The starting design is an antibody Fv set against a predicted transcriptional regulator from Clostridia, with both chains resting on a largely helical surface.

Target: MISYKPLFETMSAKGITSYALFKKGFPKATYYSIRKGNSVSTNTINQLCKILKCSVSDIIEYVEDEE

Starting design: VH: EVQLVESGGGLVQPKGSLKLSCAASGFTFSKYWMNWVRQAPGKGLEWVARIGTKKHDYVTYYADSVKDRFTISRDDSQSMLYLQMNNLKTEDTAMYYCVRSFSDYWGQGTSVTVSS VL: DIQMTQSPASLSASVGETVTITCRASGNADGFVAWFQQKQGKSPQLLVYNAATLADGVPSRFSGSGSGTQYSLKINSLQPEDFGSYYCQHLGRFPWTFGGGTKLEIK

Structure prediction before any mutation:
Amino acid sequence: MISYKPLFETMSAKGITSYALFKKGFPKATYYSIRKGNSVSTNTINQLCKILKCSVSDIIEYVEDEE
Amino acid sequence: EVQLVESGGGLVQPKGSLKLSCAASGFTFSKYWMNWVRQAPGKGLEWVARIGTKKHDYVTYYADSVKDRFTISRDDSQSMLYLQMNNLKTEDTAMYYCVRSFSDYWGQGTSVTVSS
Amino acid sequence: DIQMTQSPASLSASVGETVTITCRASGNADGFVAWFQQKQGKSPQLLVYNAATLADGVPSRFSGSGSGTQYSLKINSLQPEDFGSYYCQHLGRFPWTFGGGTKLEIK
């Protein structure tokens, strides 16, 4: 599965709040969809990398599914 | 499985020094932020220090109570986390835990007693 | 700095009851809140992160909720193995802080 756990660690590490994301143009609805674990487009990942000045692995990771 | 094994605790006199180690296994250590958290006897939990990954320039953060006395460091090639504790005080007496990332995995702890 | 005020400090309840533990943040914690269980003599174990995401292997009788400054951990149908201490933690801006803990005793 794809996890957004790296995104939240990156935001915490850089001191960037959800409000700061929104001020830089990131959509509120998309942010809260991410918090629910919903999938997003690669364009959304690109936007997060630009705003947070980080790489894709700082936003998402693959986690092997439990069986 | 994820394992974190702390060592290096013991009895030390005030103003003394001690270096704690944490051996990590079961995950790619270099990809995770790491922390030390402590618990004084009969007390609650206190976050102590945090260190980032190489990608984040190994940035460090400290609780005010330990700033300038404690140094967190890591060796990604050996999967080791360290805490150098200098100028120890009796209030530093605690169980010290090695903690991964958002505190998703905790070691069993190593005991530090600062007493004359 | 965001301080976490956890209540109650202690709680006594019977097996089968539902209990709720709360944490109030002194400022907006932005959903960066986790909950831990610590049994006597053991290290803490993660129950919930991101306010409401259940950690792997945690029974579904545990649930977290909250936003802004108010956060809760709920334990449905309390079991004997749930005896111990519970802590919330703010994981947003530094410094990271823990609530004072709640000691849960089973009648």

All structures and outcomes here are model predictions, not experimental results. Numbering runs sequentially along each chain.

Heavy Trp33 lies against target Glu9 and Ala13, while heavy Arg50, Lys55 and Asp104 form salt bridges with target Glu9, Asp58 and Lys5, respectively. The light chain reaches target Phe8, Met11, Ser12, Ser18 and Arg35. Each step mutates the template, meaning the best design so far.

## Step 1: heavy S101D, light F32W and G92Y

Heavy Ser101 hydrogen-bonds to target Glu9, light Phe32 rests on target Phe8 and Met11, and light Gly92 grazes target Ser12. Engineered into the template, these mutations are predicted to tighten binding, and they carry forward.

The pose shifts, and heavy Asp101 takes over the salt bridge to target Lys5, despite sitting near the like-charged target Glu9. Light Trp32 lies against target Phe8 and Arg35 and hydrogen-bonds to target Tyr31. Light Tyr92 covers target Thr17 and hydrogen-bonds to target Ser18. Larger rings with polar groups plausibly suit this mixed surface, though no single mutation can take the credit.

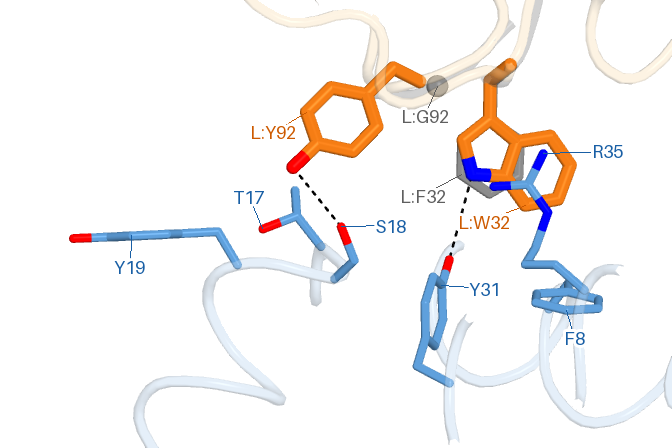
Light F32W and G92Y near target Phe8, Ser18, Tyr31 and Arg35, with the old binder laid onto the new pose, old side chains gray, new ones orange and target residues blue. The close-ups each come from a single predicted structure, whose polar contacts are dashed; the text follows the consensus of the predictions, so the two can differ.

## Step 2: heavy D101Q

Heavy Asp101 pairs with target Lys5, close to target Glu9. For the binder carrying D101Q, the predicted association is strongly disfavored relative to the template, which stays.

No reliable pose emerges. Glutamine is neutral and longer than aspartate, so either charge or fit within the loop could be responsible.

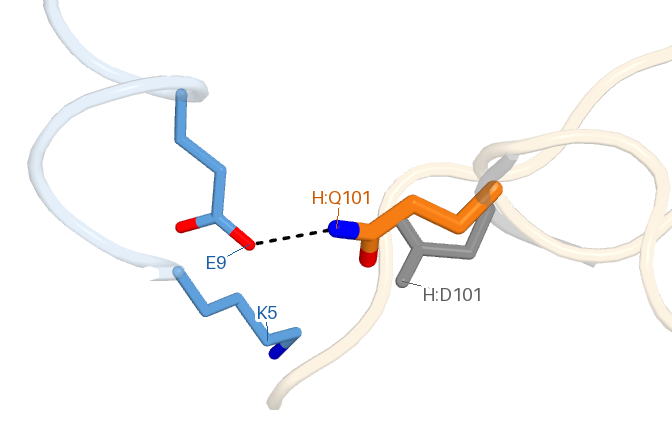
Heavy D101Q beside target Lys5 and Glu9.

## Step 3: heavy W33R

Heavy Trp33 lays its rings against target Glu9 and Ala13. The W33R variant is expected to leave the binder much less able to bind, and it is dropped.

Its placement is uncertain. Arginine might look like a partner for target Glu9, but this position probably needs an aromatic face more than a positive charge.

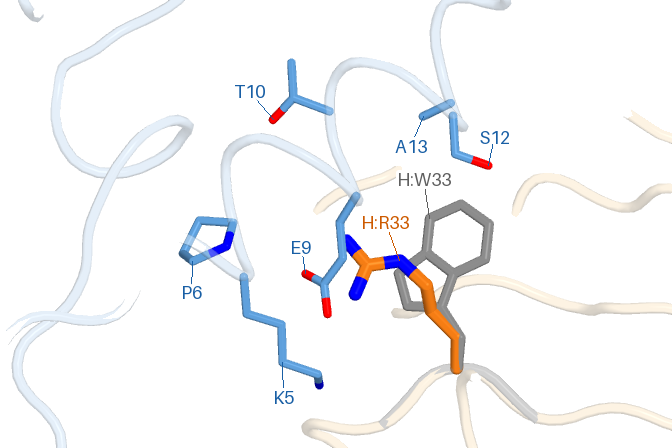
Heavy W33R laid onto the template's pose, near target Glu9 and Ala13.

## Step 4: light N50D

Light Asn50 hydrogen-bonds to target Arg35. Engineered into the template, N50D loosens predicted binding sharply, so asparagine stays.

The variant has no dependable pose, and the earlier contact does not explain the loss. An acid near an arginine looks attractive, but aspartate also gives up the amide's ability to donate hydrogen bonds, which may matter here.

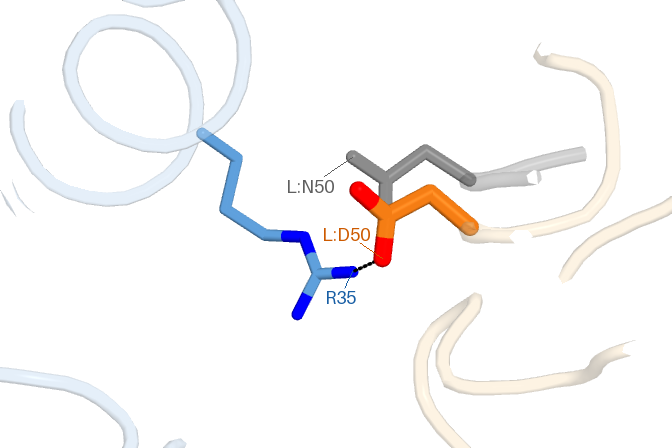
Light N50D beside target Arg35.

## Step 5: heavy K55T

Heavy Lys55 forms a salt bridge with target Asp58 and hydrogen-bonds to the backbone of target Ser57. With K55T, the modelled association is heavily disfavored, and the template is unchanged.

The complex cannot be placed with confidence. Threonine is short and neutral, so it likely lacks both the reach and the charge to engage target Asp58.

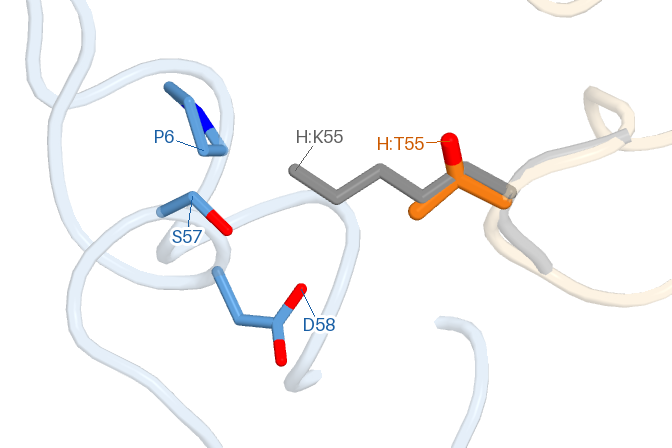
Heavy K55T laid onto the template's pose, near target Ser57 and Asp58.

## Step 6: heavy G52V and H56F, light R93E

Heavy His56 sits against target Glu9, Thr10 and Ala13, while heavy Gly52 and light Arg93 have no lasting target contact. This variant is expected to leave the binder better able to bind, and it becomes the template.

Heavy Phe56 covers the same residues as the histidine, heavy Val52 makes no consistent contact, and light Glu93 just brushes target Thr17. Heavy Trp33 gains contact with target Ser12, and heavy Phe102 with target Glu9, while heavy Tyr61 and light Gly31 lose hydrogen bonds. A less polar ring may suit the methyl groups of target Thr10 and Ala13, but the mutations' effects cannot be separated.

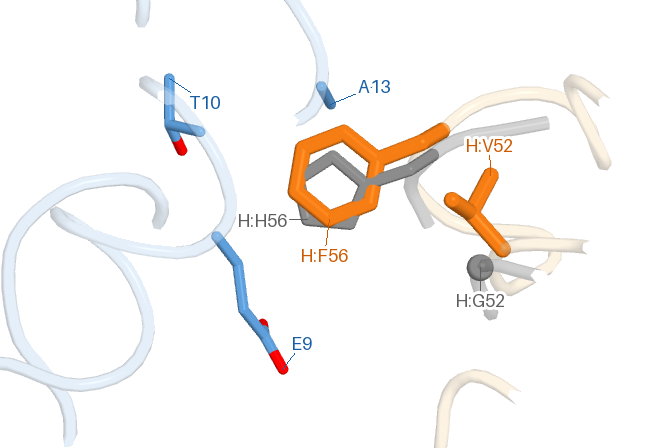
Heavy H56F and G52V with target Glu9, Thr10 and Ala13.

## Step 7: heavy R50L and F56P, light D30N

Heavy Arg50 grazes target Ser12, and heavy Phe56 covers target Glu9, Thr10 and Ala13. Light Asp30 hydrogen-bonds to target Ser18 and Tyr32 and holds target Arg35 through a salt bridge and a backbone hydrogen bond. Built into the template, the mutations are predicted to loosen binding greatly, and they are discarded.

There is no trustworthy pose to inspect. Removing the light chain's acid, losing a ring and constraining a loop with proline could each contribute.

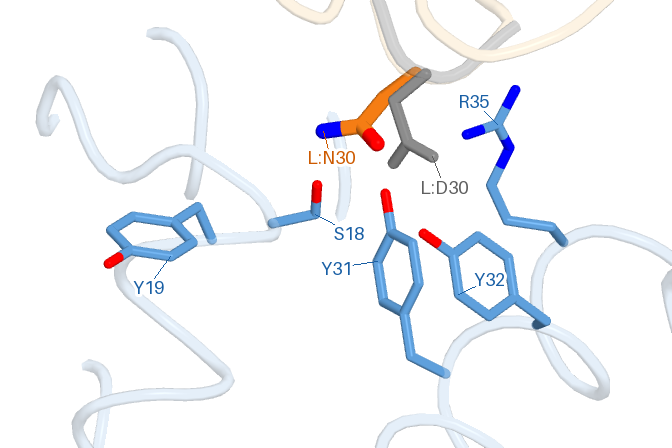
Light D30N laid onto the template's pose, near target Ser18, Tyr32 and Arg35.

## Step 8: light D30F, E93S and F94L

Light Asp30 ties together target Ser18, Tyr32 and Arg35, whereas light Glu93 and Phe94 only skim target Thr17 and Ser12, respectively. For the binder carrying all three mutations, the computed association is strongly disfavored, so the template stands.

The pose is unresolved. Phenylalanine cannot reproduce aspartate's polar bonds, which makes D30F a reasonable suspect, though it does not act alone here.

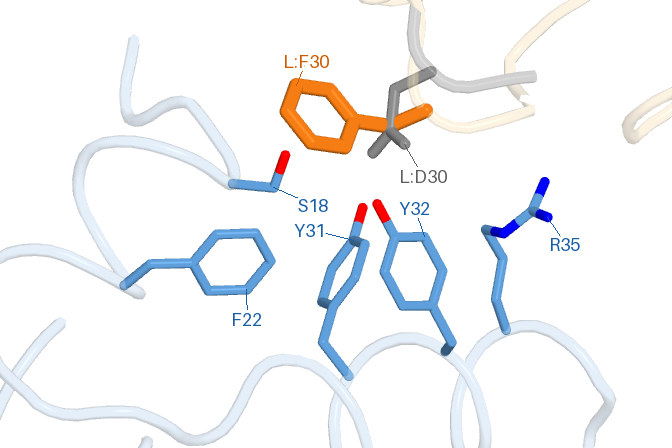
Light D30F among target Ser18, Tyr32 and Arg35.

## Step 9: heavy D101G, light D30N and E93R

Heavy Asp101 pairs with target Lys5, light Asp30 pairs with target Arg35, and light Glu93 brushes target Thr17. The variant is expected to be far less able to bind, and it is set aside.

Heavy Gly101 and light Arg93 make no lasting target contact, and light Asn30 only grazes target Ser18 and Tyr19. Heavy Lys31 and Tyr32 now meet target Lys5. Stripping acids from a binder that faces lysine and arginine probably costs more than these new contacts return.

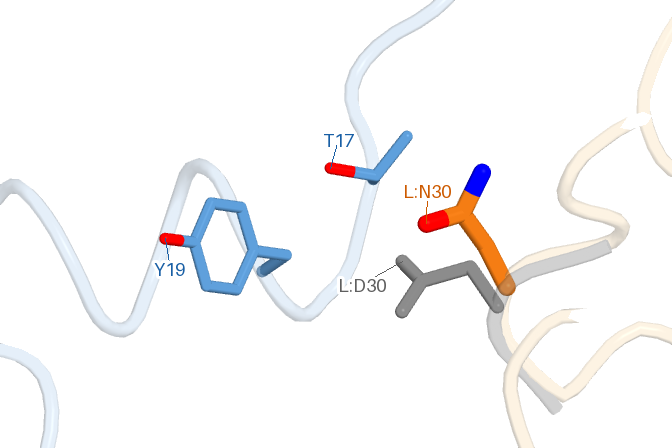
Light D30N near target Thr17 and Tyr19, with the old binder laid onto the new pose.

## Step 10: heavy D101P

Heavy Asp101 still bridges to target Lys5 beside target Glu9. Engineered into the template, D101P loosens predicted binding, and it is not kept.

Proline finds no steady partner. Heavy Val52 gains contact with target Ala13, but light Asp30 loses its salt bridge to target Arg35. Effects reaching the other chain suggest that this position helps set how the whole Fv sits.

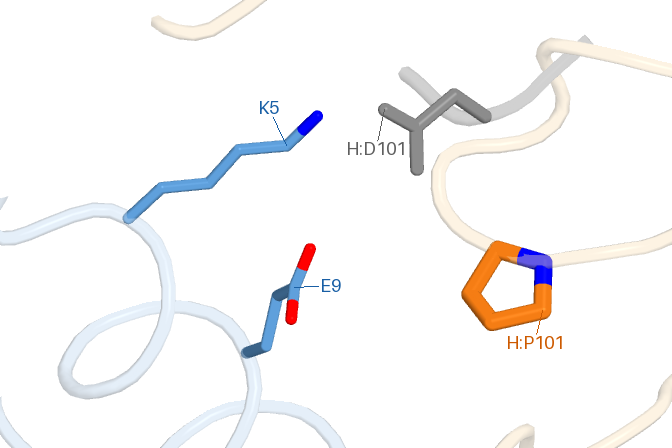
Heavy D101P beside target Lys5 and Glu9.

## Step 11: heavy W33Q and D101S, light Y92I

Heavy Trp33 covers target Glu9, Ser12 and Ala13, heavy Asp101 pairs with target Lys5, and light Tyr92 meets target Thr17 and Ser18. For this combination, the predicted association is much less favorable than for the template, which remains.

No clear pose results. Two aromatic side chains and an acid disappear together, and any of those losses might matter.

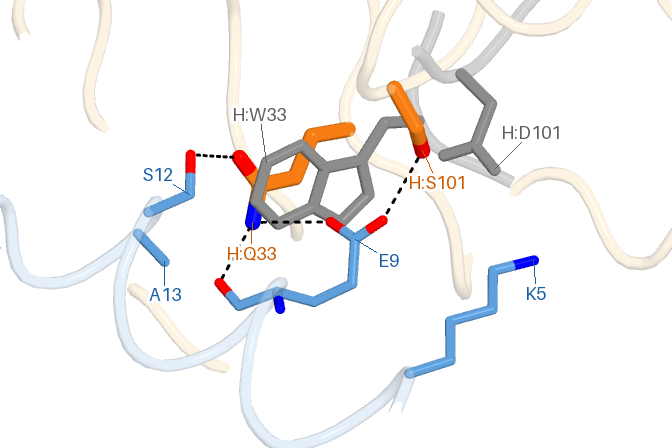
Heavy W33Q and D101S with target Lys5, Glu9, Ser12 and Ala13.

## Step 12: heavy W33F

Heavy Trp33 spans target Glu9, Ser12 and Ala13. The W33F variant is predicted to leave the binder better able to bind, and it becomes the template.

Heavy Phe33 keeps target Glu9 and Ala13. Heavy Val52 now touches target Ala13, heavy Tyr61 hydrogen-bonds to that residue's backbone, and heavy Phe102 reaches target Ser12. The smaller ring may let its neighbors settle closer while keeping the aromatic face that arginine and glutamine lack. Among the contacts lost is the salt bridge from heavy Asp101 to target Lys5, so that bridge alone seems not to explain the aspartate's value.

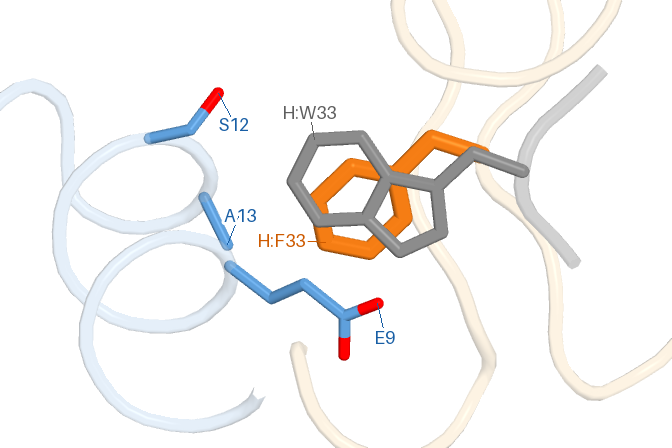
Heavy W33F against target Glu9, Ser12 and Ala13.

## Step 13: heavy F56M, light D30Y and Y92P

Heavy Phe56 rests on target Thr10 and Ala13, and light Asp30 bonds to target Ser18, Tyr32 and Arg35. Light Tyr92 covers target Thr17 and hydrogen-bonds to target Ser18 and the backbone of target Tyr19. Introduced together, the mutations are predicted to weaken binding severely, and the template is retained.

The variant cannot be positioned reliably. Disrupting both light chain side chains that hold target Ser18 is one plausible cause.

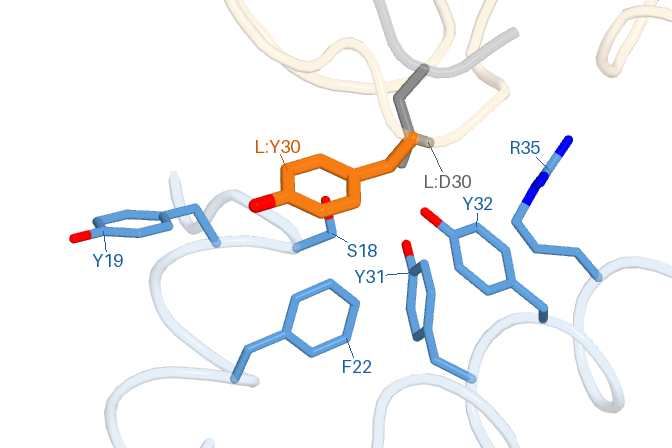
Light D30Y among target Ser18, Tyr19, Tyr32 and Arg35.

## Step 14: light F94M

Light Phe94 makes only glancing contact with target Ser12. For the binder carrying F94M, the predicted association is favored over the template, so the mutation carries forward.

Light Met94 has no consistent target contact, and heavy Phe102 loses its contact with target Glu9. The contacts do not explain the gain, although a flexible side chain might fit better within the Fv itself.

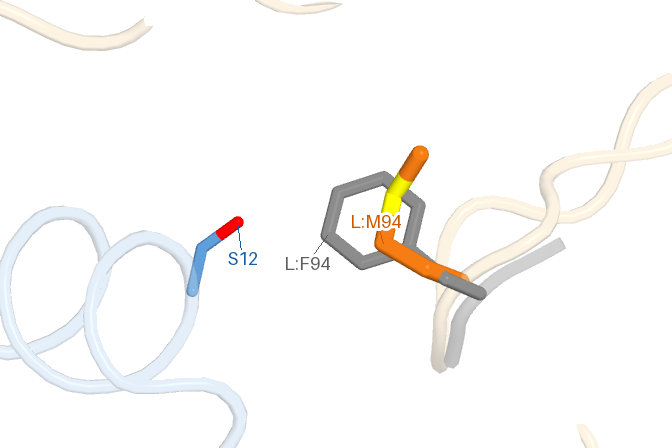
Light F94M near target Ser12.

## Step 15: heavy V52F and F102L, light D30F

Heavy Val52 touches target Ala13, heavy Phe102 touches target Ser12, and light Asp30 holds target Ser18, Tyr32 and Arg35. The variant is expected to be much less able to bind, and it is dropped.

The pose shifts. Heavy Phe52 covers target Ser12 and Ala13, but heavy Leu102 loses steady contact and light Phe30 keeps only its packing against target Tyr32. Heavy Phe33 leaves target Ala13, and light Tyr92 leaves target Thr17. Crowding at the helix and lost polar bonds may both contribute.

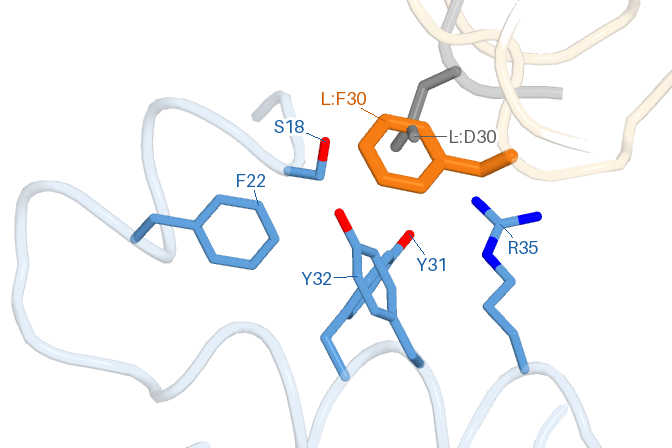
Light D30F with target Ser18, Phe22, Tyr32 and Arg35.

## Step 16: heavy F56L and F102M, light Y92W

Heavy Phe56 lies on target Thr10 and Ala13, heavy Phe102 on target Ser12, and light Tyr92 along target Thr17 to Tyr19. Engineered into the template, these mutations loosen modelled binding greatly, and none is kept.

The pose is too uncertain to read. The heavy chain loses two flat rings and the light chain a hydroxyl, so hydrophobic bulk alone seems a poor substitute.

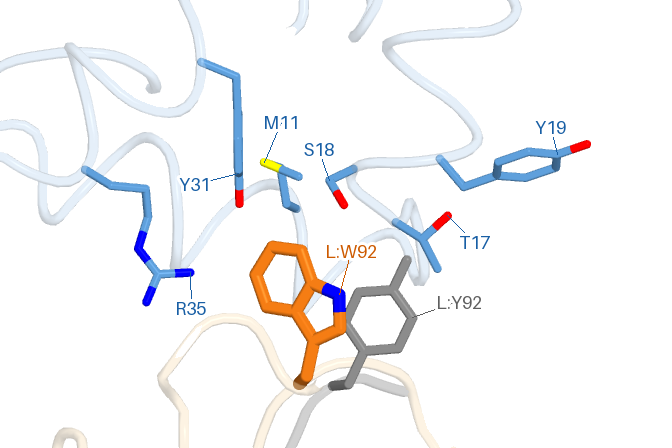
Light Y92W near target Thr17, Ser18 and Tyr19.

## Step 17: heavy V52W and F102N, light D30Y

Heavy Val52 and Phe102 meet target Ala13 and Ser12, respectively, while light Asp30 engages target Ser18, Tyr32 and Arg35. For the binder carrying these mutations, the computed association is strongly disfavored, and the template stays.

In a shifted pose, heavy Trp52 hydrogen-bonds to target Glu9 and covers target Ser12 and Ala13, while heavy Phe33 and Tyr61 lose that alanine. Heavy Asn102 skims target Lys5 and Glu9, and light Tyr30 holds only target Tyr32. As in step 15, the bulky additions may displace more useful contacts than they create.

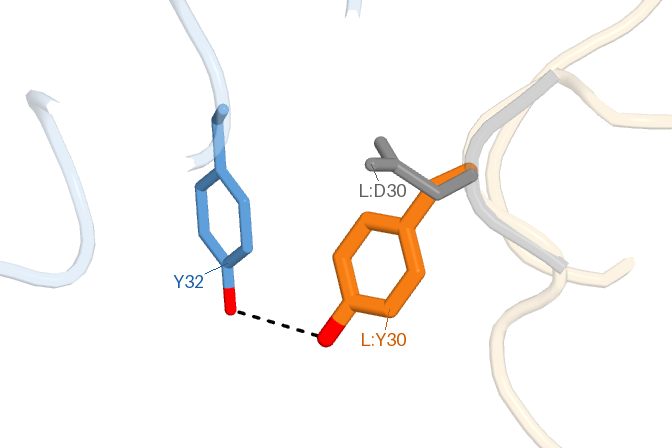
Light D30Y beside target Tyr32, with the old binder laid onto the new pose.

## What this target wants

The best design is the template from step 14, which is predicted to bind far better than the start and has a confidently modelled interface. It carries heavy W33F, G52V, H56F and S101D, with light F32W, G92Y, R93E and F94M.

Final design: VH: EVQLVESGGGLVQPKGSLKLSCAASGFTFSKYFMNWVRQAPGKGLEWVARIVTKKFDYVTYYADSVKDRFTISRDDSQSMLYLQMNNLKTEDTAMYYCVRDFSDYWGQGTSVTVSS VL: DIQMTQSPASLSASVGETVTITCRASGNADGWVAWFQQKQGKSPQLLVYNAATLADGVPSRFSGSGSGTQYSLKINSLQPEDFGSYYCQHLYEMPWTFGGGTKLEIK

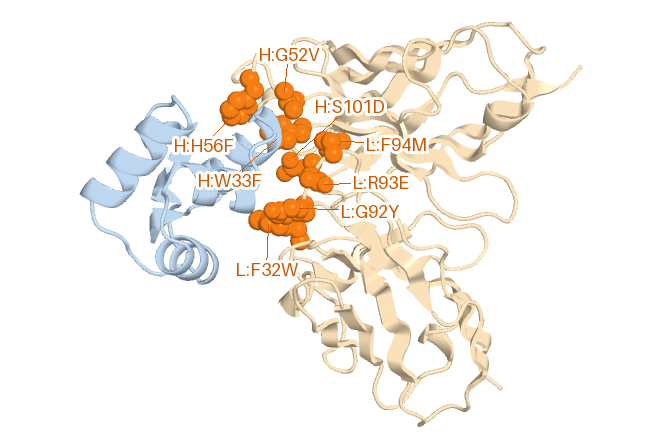
The final complex, with the target pale blue, the binder pale orange and side chains that differ from the start as orange spheres.

Along the target helix from Glu9 to Ala13, the predictions favor a close-fitting, largely aromatic surface: heavy Phe33, Phe56 and Phe102 with a compact Val52, supported by hydrogen bonds from heavy Arg50 and Tyr61. The evidence is cleanest at heavy position 33, where phenylalanine beats tryptophan and arginine fares far worse. In the favored design, light Trp32 covers target Phe8 and Arg35, and light Tyr92 offers a ring and a hydroxyl to target Thr17 through Tyr19, though neither is tested alone.

The predictions also favor well-placed charges, with heavy Lys55 facing target Asp58 and light Asp30 facing target Arg35. Every variant that replaces light Asp30 fares far worse, although always alongside other mutations. Heavy Asp101, light Asn50 and light Met94 are preferred over the alternatives tried, for reasons the final contacts leave open.

The changes to avoid, on these predictions, are neutralizing those charges, putting an acid at light position 50, and combinations that crowd heavy position 52 or trade the interface's rings for non-aromatic side chains.